Student: Which surface of the target does this antibody Fv cover?

The target, Bacillus cereus phosphoribosyl-ATP pyrophosphatase: MENTFKLLFETIEERKRNPLPESYTNYLFSKGEDKILKKIGEECTEVIIASKNNDKEELVKEMVDVLYHCFVLLAEKNIPLEDIMEEVTERNGKLSRVGDRREIDTL

The starting design: VH: QITLKESGPTLVKPTQTLTLTCTFSGFSLSTELEVVSWIRQPPGKALEWLASIFWDDSKYNNPSLKSRLTVTKDTSKNQVVLTMTNMDPVDTATYYCARHEMTPLVPFTKVVWGQGTLVTVSS VL: DIQMTQSPSSLSTSVGDRVTITCRASQGNPLDFAWYQQKPGKAPKLLIYAASSLASGVASRFSGSGSGTDFTFTISSLQPEDVATYFCQQAGRGGQTFGQGTKLEIK

Tutor: It covers the loop from Pro19 to Ser23 and nearby helices. All structures and binding effects here are model predictions, so experiments might disagree. Binder residues are marked heavy or light and numbered sequentially along each chain; unmarked residues are the target's.

Student: What happens with isoleucine in place of heavy Glu32 and glycine in place of heavy Pro104?

Tutor: The glutamate forms a salt bridge with Lys39, while the proline touches Tyr68 and hydrogen-bonds through its backbone to Thr25. Predicted affinity decreases sharply. No reliable pose emerges, so a lost charge pair and a floppier loop are only possible explanations.

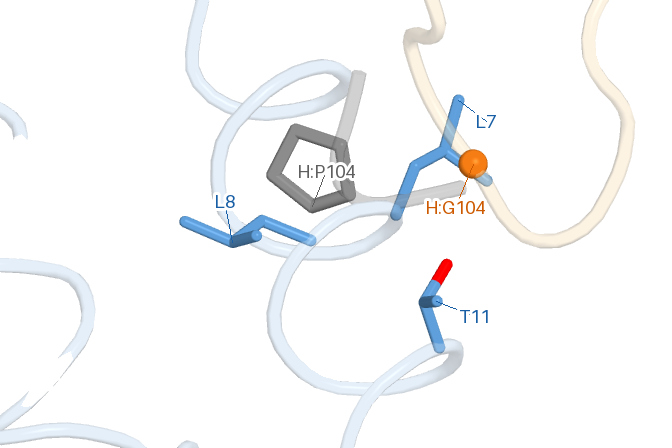
Glycine (orange) in place of heavy Pro104 (gray) near target Leu7, Leu8 and Thr11 (blue), with the old binder overlaid on the new pose. The close-ups each come from a single predicted structure, whose polar contacts are dashed; the text follows the consensus of the predictions, so the two can differ.

Student: And tyrosine in place of light Asp32, with methionine in place of light Gly92?

Tutor: The aspartate pairs with Arg15 and touches Leu20; the glycine grazes Pro19 through Pro21. Predicted affinity is about unchanged, so the start remains the running best. Tyrosine keeps only Leu20, and methionine adds little. New hydrogen bonds elsewhere may offset the lost salt bridge.

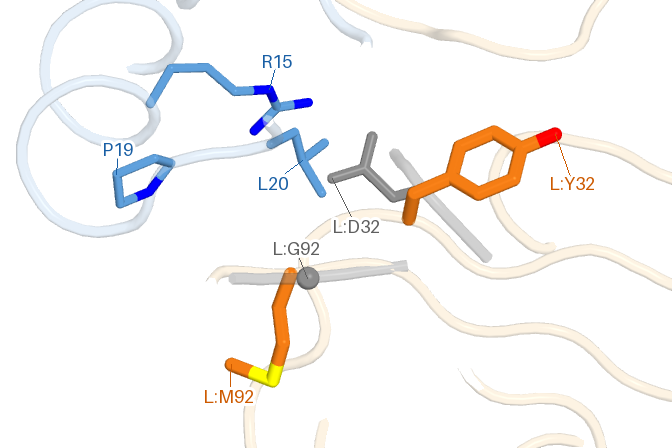
Tyrosine in place of light Asp32 and methionine in place of light Gly92, with Arg15, Pro19 and Leu20.

Student: What about threonine in place of heavy Ser52?

Tutor: The serine hydrogen-bonds to Glu22. This variant is predicted to bind about as well and is set aside. Threonine makes the same bond, probably because it retains a hydroxyl.

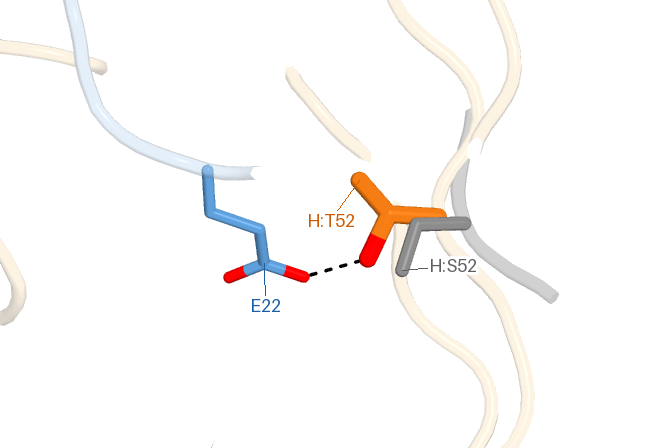
Threonine in place of heavy Ser52, beside Glu22.

Student: Asparagine in place of heavy Thr103, and serine in place of light Gly92?

Tutor: The threonine only brushes Tyr24, and the glycine the target loop. The pair is predicted to bind worse. Both replacements stay marginal, while light Arg93 loses its bond to the Arg17 backbone. The contacts offer no clear cause.

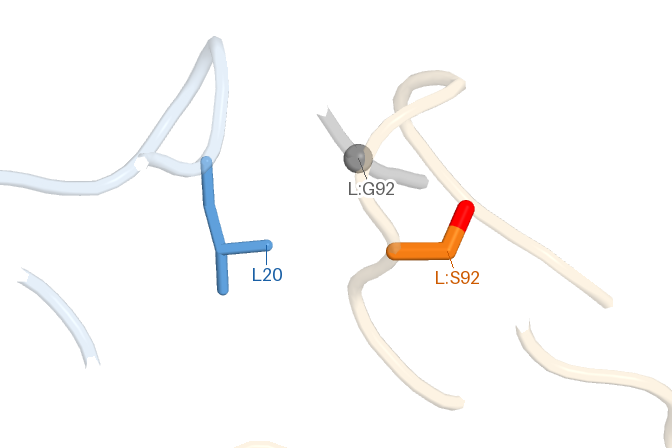
Serine in place of light Gly92, near Leu20.

Student: How about tryptophan in place of heavy Tyr60 and histidine in place of heavy Met102?

Tutor: The tyrosine rests on Pro21, and the methionine lies along Glu22, Ser23 and Tyr24. Predicted affinity decreases. Both new rings hydrogen-bond to the target backbone, but histidine covers only Glu22, and salt bridges to Lys31 and Arg15 disappear. Those losses may outweigh the gains.

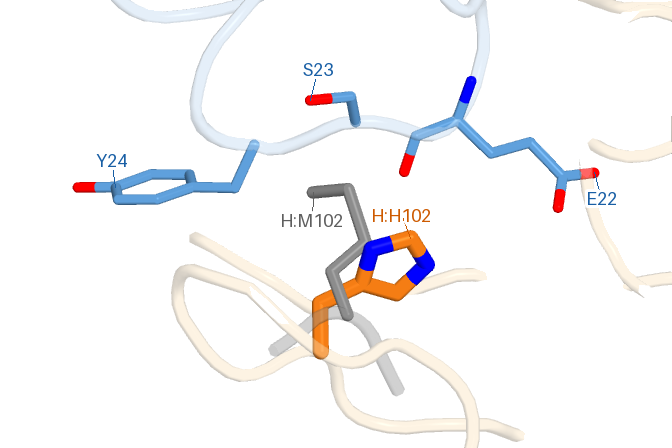
Histidine in place of heavy Met102, with Glu22, Ser23 and Tyr24.

Student: Serine in place of heavy Met102, phenylalanine in place of light Asp32, and asparagine in place of light Gln96?

Tutor: The methionine spans Glu22 to Tyr24, the aspartate pairs with Arg15, and the glutamine hydrogen-bonds to Glu22. Predicted affinity holds roughly level, and the start stays. Serine bonds to the backbone of Glu22 and Tyr24, perhaps compensating for the light mutations, which leave little contact.

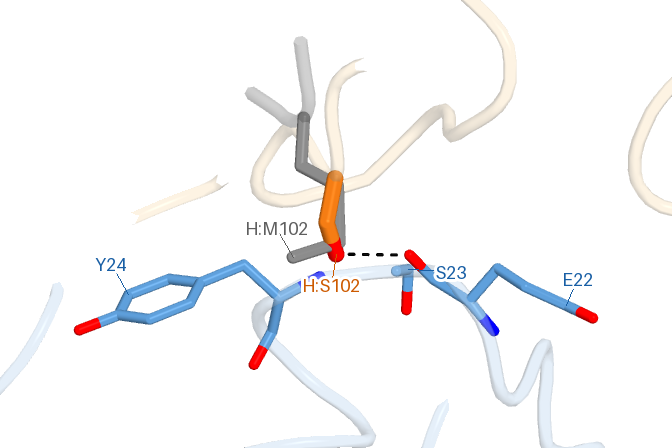
Serine in place of heavy Met102, with Glu22, Ser23 and Tyr24.

Student: What of glycine in place of heavy Leu33 and tyrosine in place of heavy Pro104?

Tutor: The leucine leans on Tyr24; the proline meets Thr25 and Tyr68. This variant is predicted to bind better and becomes the running best. Glycine makes no lasting contact, but tyrosine nestles against Tyr24, Asp65, Tyr68 and His69, hydrogen-bonds to Asp65 and holds Thr25 through its backbone. That broader fit may explain the gain, though neither mutation is isolated.

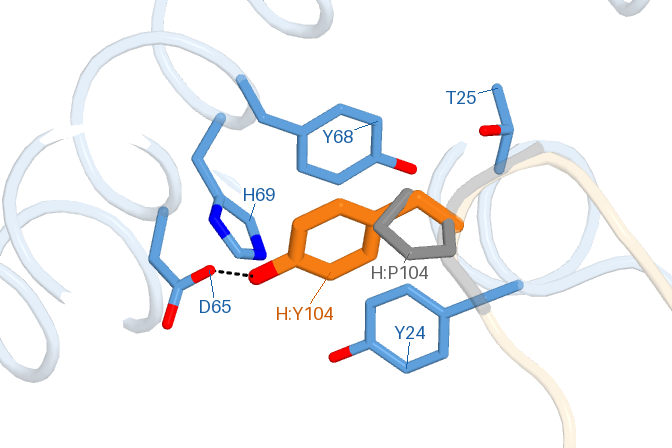
Tyrosine in place of heavy Pro104, among Tyr24, Thr25, Asp65, Tyr68 and His69.

Student: Then proline in place of heavy Tyr104, with serine in place of heavy Thr109?

Tutor: The tyrosine makes the contacts just described; the threonine has no stable partner on the target. Predicted affinity probably decreases. Serine stays uninvolved, and proline keeps only Tyr24 and Tyr68, so the missing hydrogen bonds may matter here.

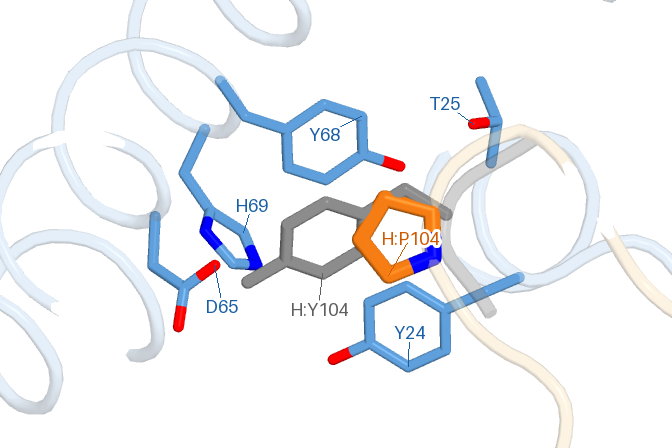
Proline in place of heavy Tyr104, among Tyr24, Thr25, Asp65, Tyr68 and His69.

Student: And methionine in place of heavy Tyr104, alone?

Tutor: The tyrosine reaches from Tyr24 across to Asp65 and His69. With methionine, the design is predicted to bind worse. The Thr25 bonds and packing against Asp65 and Tyr68 survive, but the Asp65 hydrogen bond and the Tyr24 and His69 contacts go. A flexible chain seems a poor substitute for a hydroxyl-bearing ring.

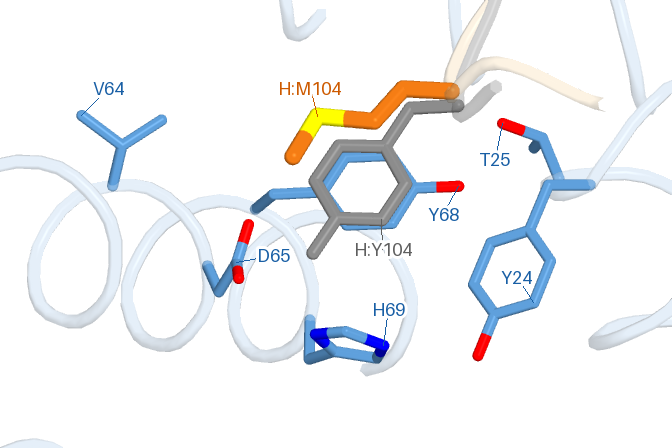
Methionine in place of heavy Tyr104, with Tyr24, Thr25, Asp65, Tyr68 and His69.

Student: Tyrosine in place of heavy Asp56, lysine in place of heavy Pro107, and leucine in place of light Arg93?

Tutor: The aspartate meets Tyr27 and Lys31, the proline Leu20, and the arginine Arg17 through Pro19. There is little change in predicted affinity, so the running best stands. The pose shifts, tyrosine keeps only Tyr27, and lysine and leucine disengage. The contacts don't explain why this is tolerated.

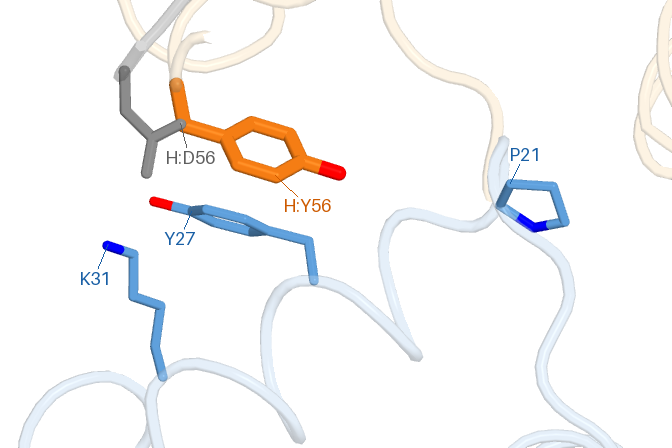
Tyrosine in place of heavy Asp56, with Pro21, Tyr27 and Lys31.

Student: What does arginine in place of light Gln96 do?

Tutor: The glutamine hydrogen-bonds to Glu22. Predicted affinity increases, and the mutation is carried forward. Arginine forms a salt bridge with Glu22. Matching that negative charge likely accounts for the gain, even though light Asp32 loses its bridge to Arg15.

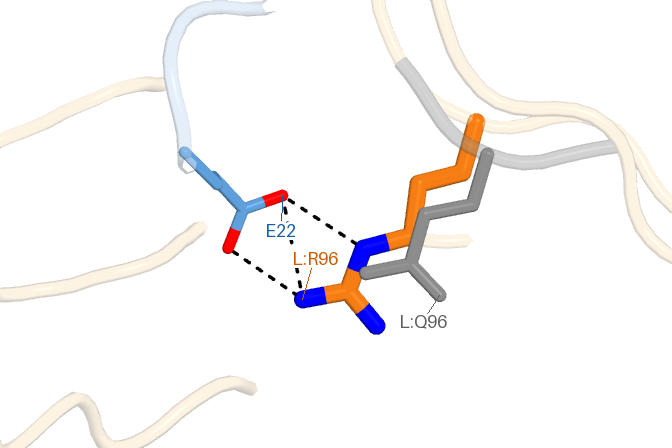
Arginine in place of light Gln96, beside Glu22.

Student: Asparagine in place of heavy His100, proline in place of heavy Tyr104, and serine in place of light Arg93?

Tutor: The histidine sits against Glu22; the tyrosine engages Tyr24, Thr25, Asp65 and Tyr68; the arginine holds Arg17 and Pro19. This variant is predicted to bind worse. Asparagine hardly reaches Glu22, proline keeps just Tyr68, and serine just a backbone bond to Pro19. Any of these losses could contribute.

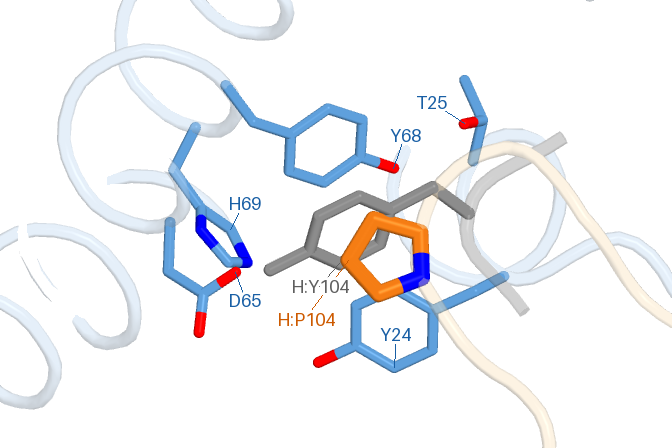
Proline in place of heavy Tyr104, with Tyr24, Thr25, Asp65, Tyr68 and His69.

Student: How about tyrosine in place of light Leu31?

Tutor: In the running best, that leucine has no persistent target contact. Predicted affinity decreases. Tyrosine reaches Thr11, but heavy Tyr60 and heavy Pro107 lose Glu22, suggesting that the bulkier ring disturbs the fit elsewhere.

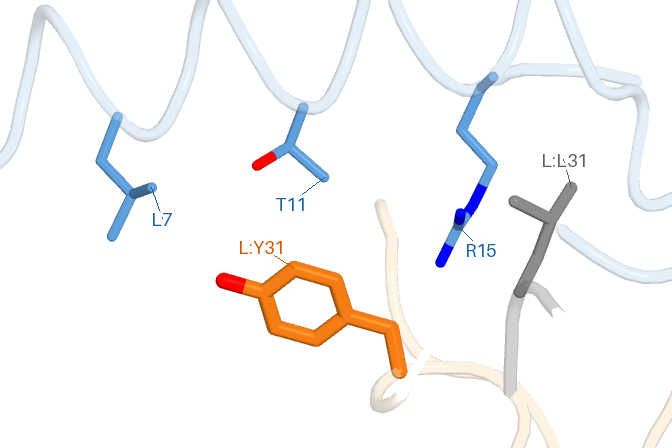
Tyrosine in place of light Leu31 near Leu7, Thr11 and Arg15, with the old binder overlaid on the new pose.

Student: And alanine in place of heavy Tyr60, proline in place of heavy Tyr104, and serine in place of light Arg93?

Tutor: Heavy Tyr60 covers Pro21 and Glu22, heavy Tyr104 spans Tyr24, Thr25, Asp65 and Tyr68, and the arginine holds Arg17 and Pro19. The combination is predicted to bind better and becomes the running best. Alanine keeps Pro21, proline touches Tyr24 and Tyr68, and serine skims the loop. Heavy Trp49 now settles against Pro21 and Glu22, and heavy Ser37 bonds to Glu22.

The same proline and serine appear in the unfavorable variant with asparagine at heavy 100, so the difference points to the alanine, the retained histidine, or both. Perhaps the smaller side chain lets the target loop sit deeper.

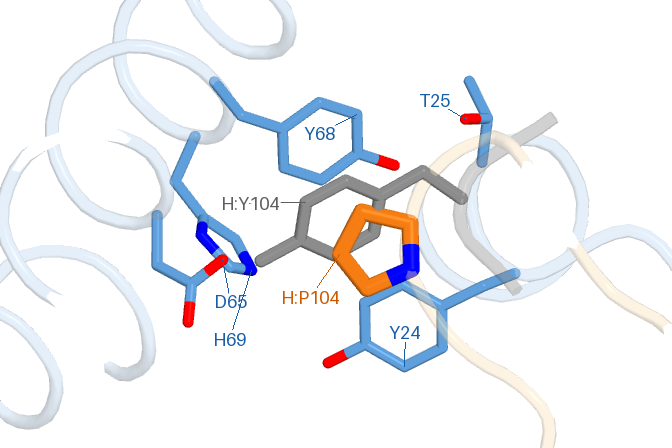
Proline in place of heavy Tyr104, near Tyr24, Thr25, Asp65, Tyr68 and His69.

Student: Which design is best overall?

Tutor: That one: VH: QITLKESGPTLVKPTQTLTLTCTFSGFSLSTEGEVVSWIRQPPGKALEWLASIFWDDSKANNPSLKSRLTVTKDTSKNQVVLTMTNMDPVDTATYYCARHEMTPLVPFTKVVWGQGTLVTVSS VL: DIQMTQSPSSLSTSVGDRVTITCRASQGNPLDFAWYQQKPGKAPKLLIYAASSLASGVASRFSGSGSGTDFTFTISSLQPEDVATYFCQQAGSGGRTFGQGTKLEIK

It carries glycine in place of heavy Leu33, alanine in place of heavy Tyr60, serine in place of light Arg93 and arginine in place of light Gln96. It is predicted to bind far better than the start, with moderate confidence in the interface.

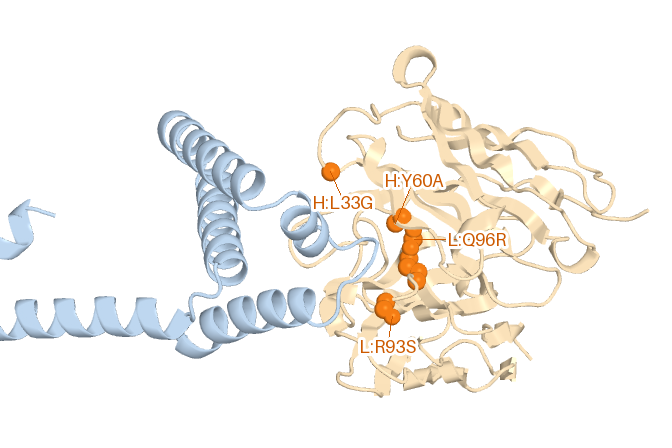
The final complex, with the target pale blue, the binder pale orange and side chains that differ from the start as orange spheres.

Student: So what does this target want from a binder?

Tutor: The predictions favor surrounding Glu22 with a positive charge at light 96, small hydroxyls at heavy 37 and 52, and packing from heavy Trp49, heavy Met102 and heavy Phe108. A small residue at heavy 60 may help. Around this core, aromatics at heavy 54 and 55 cover Tyr27, heavy Leu105 meets Leu8 and Tyr68, and acids at heavy 32, heavy 56 and light 32 face Lys39, Lys31 and Arg15, though the latter two acids appear replaceable.

At heavy 104, the predictions prefer tyrosine to methionine, while proline suits some combinations. They disfavor tyrosine at light 31 and, most strongly, isoleucine at heavy 32 combined with glycine at heavy 104.